# Fitting a helical minibinder to a bacterial C_GCAxxG_C_C protein

A lone histidine supplies the only aromatic ring in a patch of charged, polar and aliphatic residues. That patch belongs to our target, a bacterial protein of the C_GCAxxG_C_C family.

Target sequence: MGKVQDAVSAFESGFNCSQAIVRAYGPDYGLSALDSVRVSCGFGGGMRRADTCGAVTGALMVLGLRFGAQDASDTSAKAAVYSKVAEFQSRFESRCDSVACRDLLGCDISTPHGMEHATSNNLFKAVCPKMVEAAAEILEDMC

Starting minibinder, 81 residues: GFSRREKRAYEALRRIFRKLYKSDDPEIRELAYEVRRNILAFESKGNREALRRAAREAYERLRDSGLVSEEDIRRLREFLQ

A model of the two together, with the target as the first chain:
Amino acid sequence: MGKVQDAVSAFESGFNCSQAIVRAYGPDYGLSALDSVRVSCGFGGGMRRADTCGAVTGALMVLGLRFGAQDASDTSAKAAVYSKVAEFQSRFESRCDSVACRDLLGCDISTPHGMEHATSNNLFKAVCPKMVEAAAEILEDMC
Amino acid sequence: GFSRREKRAYEALRRIFRKLYKSDDPEIRELAYEVRRNILAFESKGNREALRRAAREAYERLRDSGLVSEEDIRRLREFLQ
């Protein structure tokens, strides 16, 4: 039921966290399903540096689709979307303790040691679906 | 479920992680990540020994450091008794 479960299921089927979010929500705002997974694909693994979680960056892309300015000169729309971005990240951090992949997993998956730790302890299956779920639920409340 | 002391220790350790994970001191940063890994094991798998290990390590390393709140240190002490 609903897009939160669609996002979690997409992650569990093999999409990264960012793809899972944008695939579920992007089409509501005019981004095709194909473009949704293609534009978001590079943001997995915290942008390949264990930095900002893909569920967070995917959500930020959705906020841009929903609230973003169409014209460079529309400074009020730009300010509004930046406010939404700050609110989303604050809510996510409050719920999940950080926005960064390395903090959420307790290891830096951009390194061989951190990746081995995450895979050996099944952290992608234990942690990341909950991050996708949290991001999706916050988006539904904000959009 | 989990006891009140376990929940309070868990919450204290989450706050300790949030306070210390950006530390410039690599030993403190490593402690924060060790705490994170152990509370993830507690949260996801009910691993009470991981919670106790995190609490003991944090308490022993931080109790006199001034780096974290006295309330959080107190919660850890109560849990470890």

Every structure and every shift in binding here comes from prediction, not experiment. A script makes each candidate by changing the incumbent, the best design so far. All changes are in the binder, and residues numbered above 81 belong to the target. The starting design has no reliably modelled position on the target.

## 1. Tyr33Lys/Arg37Gln

What do lysine and glutamine do in the binder's second helix?

Result: Predicted binding is about the same, and the starting design stays. Neither version docks convincingly, so there are no contacts to compare.

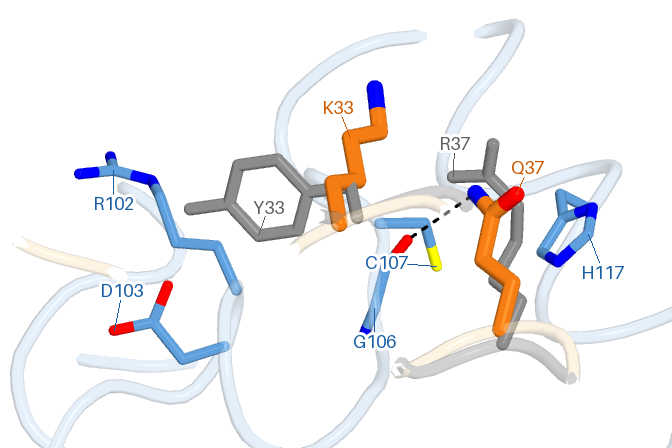
Tyr33Lys/Arg37Gln near target Asp103, Gly106 and His117, with old side chains in gray, new ones in orange and target residues in blue. Here and below, any dashes link polar atoms that lie close in one sampled model; some don't hold up in repeat predictions, and the text doesn't count them.

## 2. Phe17His/Arg37Gln

What if that glutamine is paired with a histidine in helix 1?

Result: This is a poorer predicted binder and is dropped. Histidine is more polar than phenylalanine, but without a trustworthy pose the cause remains open.

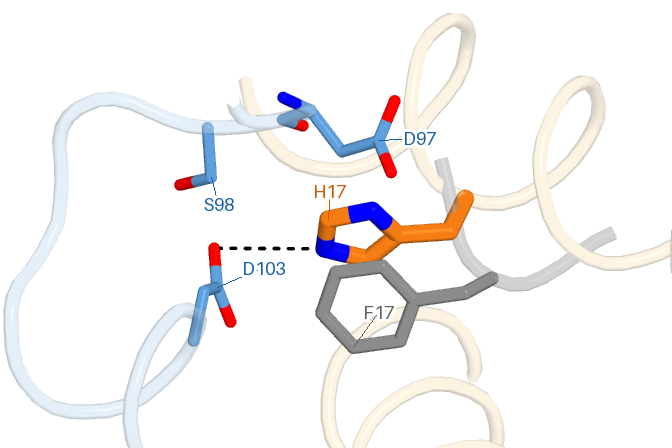
Phe17His beside target Asp97, Ser98 and Asp103.

## 3. Tyr33Arg

How does arginine fare in place of the tyrosine at 33?

Result: The candidate is expected to be a weaker binder, so the start remains the incumbent. An aromatic ring gives way to a positive charge, but the placement is still too uncertain to explain the loss.

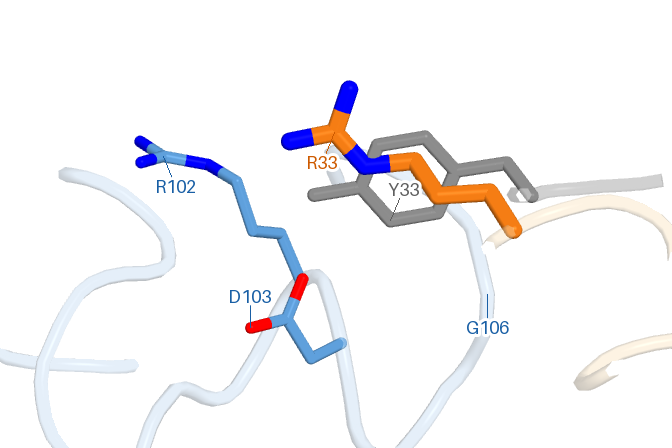
Tyr33Arg with target Arg102, Asp103 and Gly106.

## 4. Ser44Tyr/Lys45Leu

What happens when two polar residues in helix 2 become tyrosine and leucine?

Result: The pair makes a better predicted binder, which becomes the incumbent. A definite pose now emerges, with Tyr44 resting against target Ala126, Val127 and Lys130, while Leu45 only grazes Asn121 and Ala126.

A broad ring can cover small nonpolar side chains and a lysine's carbon stem as serine cannot. That may anchor the helix, though the two changes are not tested separately.

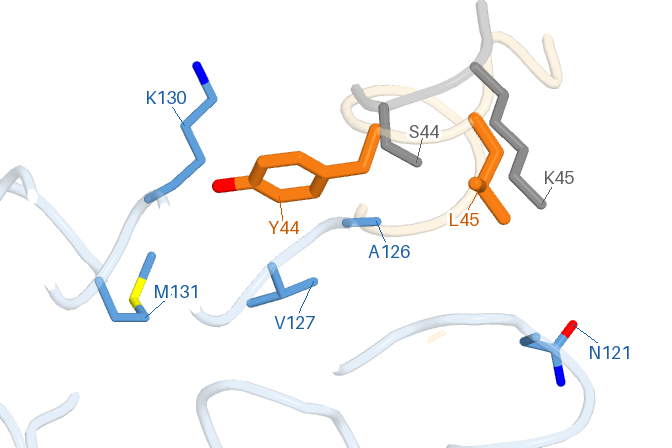
Ser44Tyr/Lys45Leu with target Asn121, Ala126, Val127 and Lys130.

## 5. Leu40Asn

How does a polar amide compare with leucine, one turn back along helix 2?

Result: This design is expected to be a stronger binder, and Asn40 is carried forward. Leu40 lies against target Leu105, whereas Asn40 hydrogen-bonds to the backbone of Leu104 and touches Val127. Satisfying a backbone polar group may be worth more here than a greasy contact.

The binder's arginines adjust too. Arg18 gains a salt bridge to target Asp97, and Arg36 trades hydrogen bonds to the Cys96 and Asp103 backbone for contact with Asp97 and Leu104.

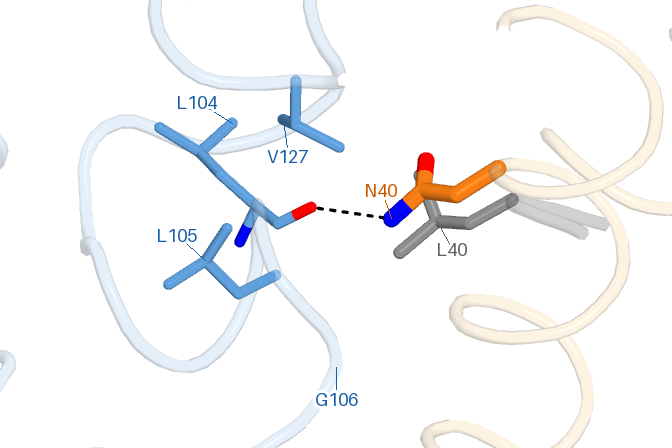
Leu40Asn among target Leu104, Leu105, Gly106 and Val127.

## 6. Arg14Lys/Tyr33Asn

What comes of smaller side chains at 14 in helix 1 and 33 in helix 2?

Result: A far poorer predicted binder, which is discarded. Lys14 keeps the salt bridge to target Asp97 but lacks arginine's hydrogen bonds to the Ser94 and Arg95 backbone. Asn33 still meets target Gly106, yet loses tyrosine's contacts with Arg102 and Asp103, including a hydrogen bond to the latter. Either the forked tip of arginine or the reach of tyrosine could be what is missed.

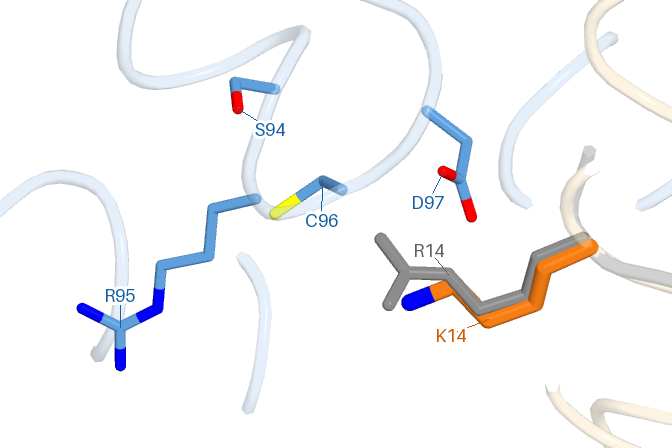
Arg14Lys next to target Ser94, Arg95 and Asp97.

## 7. Leu45Phe/Arg75Glu

What about a ring at 45 together with a charge reversal in helix 4?

Result: The candidate is a better predicted binder and takes over. Leu45 contacts target Ala126, while Phe45 spans both Ala126 and the loop residue Asn122. Binder Asn40 adds a hydrogen bond to the Leu105 backbone but leaves Val127, Arg36 leaves Leu104, and the Arg18 salt bridge lapses.

The ring's wider coverage is a plausible cause. Position 75 makes no lasting contact with the target, though an indirect effect cannot be excluded.

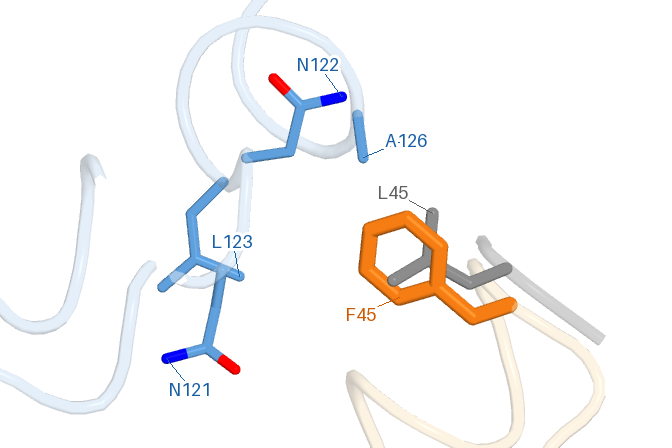
Leu45Phe with target Asn121, Asn122, Leu123 and Ala126.

## 8. Tyr44His/Phe45Ile

How do histidine and isoleucine compare with the neighboring rings at 44 and 45?

Result: The design is expected to be a much weaker binder, so Tyr44 and Phe45 stay. His44 keeps tyrosine's target partners and even adds hydrogen bonds to Lys130 and the Ala126 backbone. Ile45, however, merely brushes Asn121 and Ala126. The new bonds apparently fail to make up for the larger rings, though either change could be responsible.

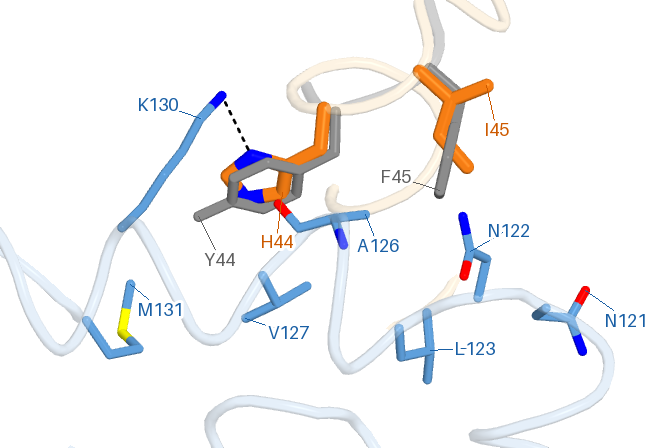
Tyr44His/Phe45Ile near target Asn122, Ala126, Val127 and Lys130.

## 9. Tyr21Arg/Ile73Val

What follows from another arginine in helix 1 and a trimmed side chain in helix 4?

Result: A better predicted binder, and both changes join the incumbent. Tyr21 simply leans on target Asp103, while Arg21 keeps that contact and adds a salt bridge. Binder Arg18 regains its bridge to Asp97 as it leaves Glu93, and Phe17 loses touch with Asp97.

Pairing charges with both aspartates probably helps. Position 73 has no steady target partner, but its contribution is not isolated.

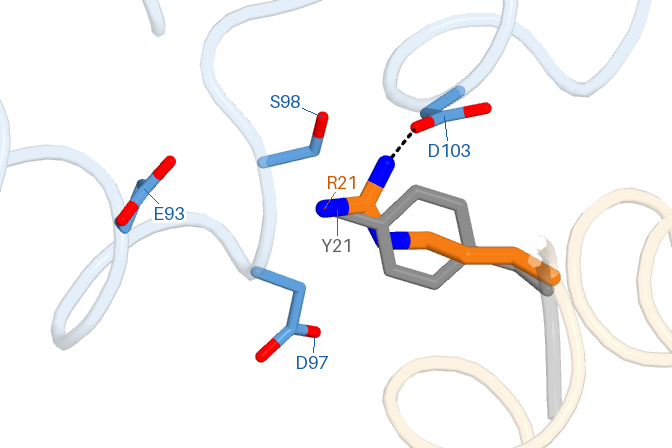
Tyr21Arg with target Glu93, Asp97, Ser98 and Asp103.

## 10. Arg37Phe/Ser65Asp

What does phenylalanine in helix 2 do alongside aspartate in a binder loop?

Result: This is a far poorer predicted binder, and neither change is kept. Arg37 lies against target Gly106 and His117 and hydrogen-bonds to the glycine's backbone. Phe37 reaches His117, Asn121 and Leu123 but cannot form that bond. Binder Arg14 also loses some contact with Asp97, while position 65 has no consistent target contact in either form.

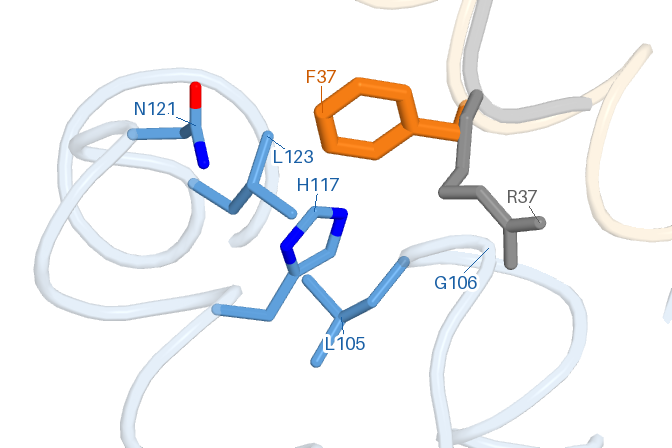
Arg37Phe beside target Gly106, His117, Asn121 and Leu123.

## 11. Arg37Asn

How does a short, neutral hydrogen-bond donor behave at 37?

Result: It is expected to make a much weaker binder, and Arg37 stays. Asn37 preserves the bond to the target's Gly106 backbone and swaps close packing against His117 for a hydrogen bond. These contacts do not readily explain so large a drop. Arginine's length or charge may matter.

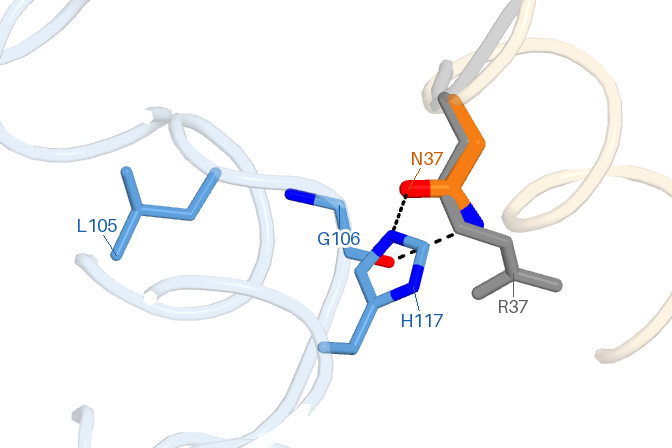
Arg37Asn with target Leu105, Gly106 and His117.

## 12. Arg37Leu/Phe45His

What if position 37 takes leucine and position 45 histidine?

Result: The incumbent holds, as this is a far poorer predicted binder. Leu37 still touches target Gly106 and His117, without the backbone hydrogen bond. His45 gives up phenylalanine's seat on Asn122 and Ala126 for glancing contact with Asn121 and Ala126. Both losses may contribute.

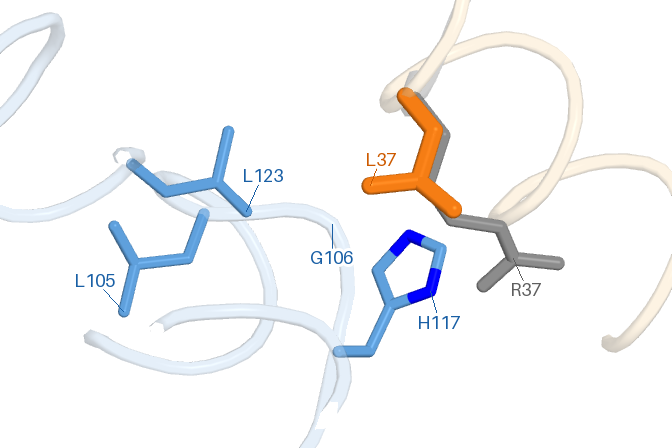
Arg37Leu near target Gly106, His117 and Leu123.

## 13. Arg18Phe

How does an aromatic ring fare at 18 in helix 1?

Result: A much weaker binder is expected, and the change is set aside. Phe18 sits against target Asp97 and Ser98, but arginine's salt bridge to Asp97 is gone. Binder Arg14 also loses its bond to the Arg95 backbone, although Arg36 gains one to the Asp103 backbone. Covering a carboxylate with a nonpolar ring is probably a bad trade for a charge pair.

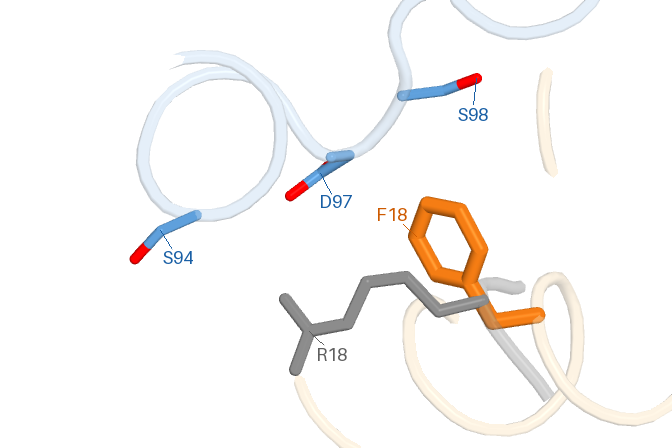
Arg18Phe with target Ser94, Asp97 and Ser98.

## 14. Arg14Lys/Arg18Glu

What happens when these two helix 1 arginines become lysine and glutamate?

Result: The candidate is a far poorer predicted binder and is rejected. In the incumbent both arginines pair with target Asp97, whereas this variant has no dependable pose. Glu18 may repel that aspartate, and Lys14 may again miss the backbone bonds.

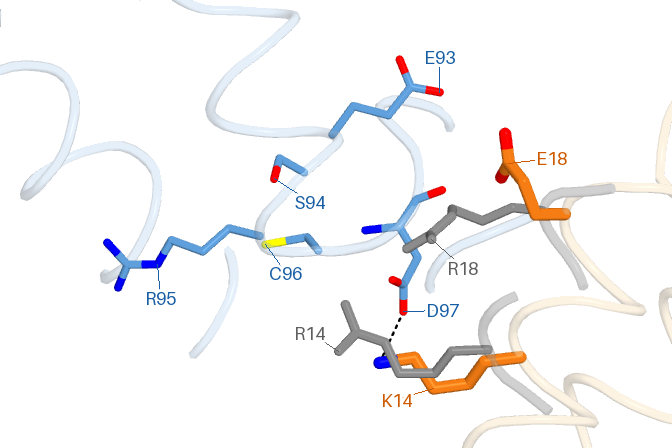
Arg14Lys/Arg18Glu beside target Glu93, Ser94, Arg95 and Asp97.

## 15. Phe17Leu/Tyr44Asp

What do leucine at 17 and aspartate at 44 bring?

Result: Together they are expected to give a much weaker binder, so both rings remain. Phe17 contacts target Asp103 and Tyr44 covers Ala126, Val127 and Lys130, but their replacements cannot be placed with confidence. A short, charged aspartate seems ill suited to that largely nonpolar patch, though Leu17 may share the blame.

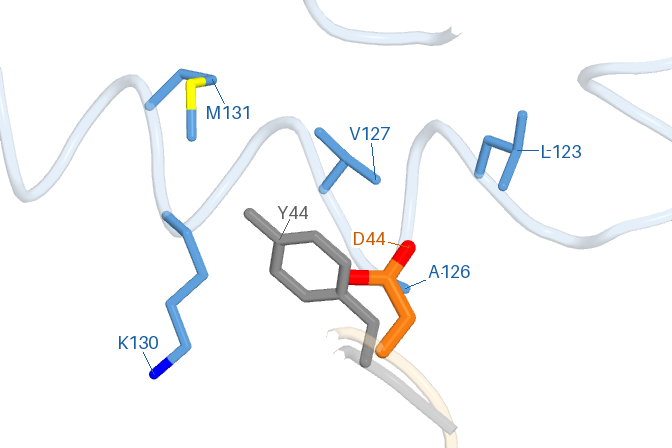
Tyr44Asp, overlaid on the incumbent's pose, with target Ala126, Val127 and Lys130.

## 16. Arg37Phe

What does phenylalanine at 37 do on its own?

Result: It again yields a far poorer predicted binder and is not kept. As in candidate 10, the ring meets target His117, Asn121 and Leu123 while abandoning Gly106. Ser65Asp is therefore not needed for the drop.

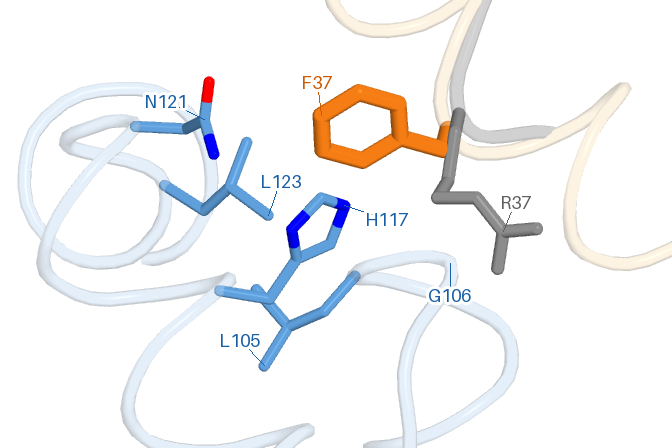
Arg37Phe alone, with target Gly106, His117, Asn121 and Leu123.

## The final design

Candidate 9 is the overall best, a far better predicted binder than the start, with a confidently modelled interface. It carries Tyr21Arg/Leu40Asn/Ser44Tyr/Lys45Phe/Ile73Val/Arg75Glu.

Final sequence: GFSRREKRAYEALRRIFRKLRKSDDPEIRELAYEVRRNINAFEYFGNREALRRAAREAYERLRDSGLVSEEDVRELREFLQ

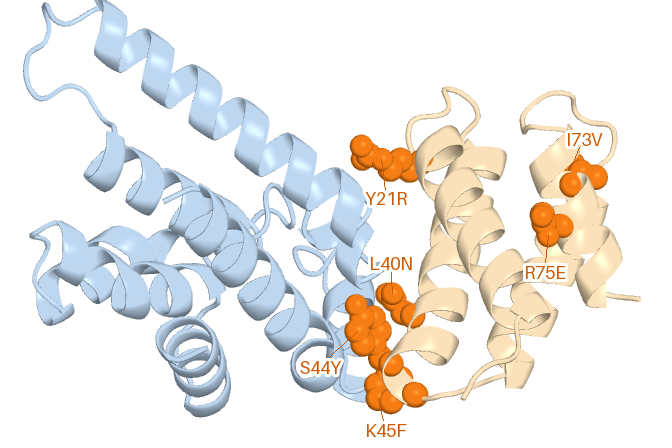
The final complex, with the target in pale blue, the binder in pale orange and side chains that differ from the start as orange spheres.

## What this target wants

Around the target's aspartates, the predictions favor arginine. Binder Arg14, Arg18 and Arg36 pair with Asp97, and Arg21 pairs with Asp103, which Phe17 and Tyr33 also contact.

They also favor side chains that donate hydrogen bonds to the target's backbone: Arg14 to Ser94 and Arg95, Asn40 to Leu104 and Leu105, and Arg37 to Gly106. Farther along helix 2, they prefer large aromatic rings, with Tyr44 and Phe45 covering the surface around target Ala126.

The clearest things to avoid are phenylalanine or asparagine at 37 and phenylalanine at 18. Paired changes also argue, less directly, against lysine at 14, acids at 18 or 44, and smaller side chains at 33, 44 and 45. An extra hydrogen bond does not by itself ensure stronger predicted binding, especially when it comes at the cost of reach, charge or packing.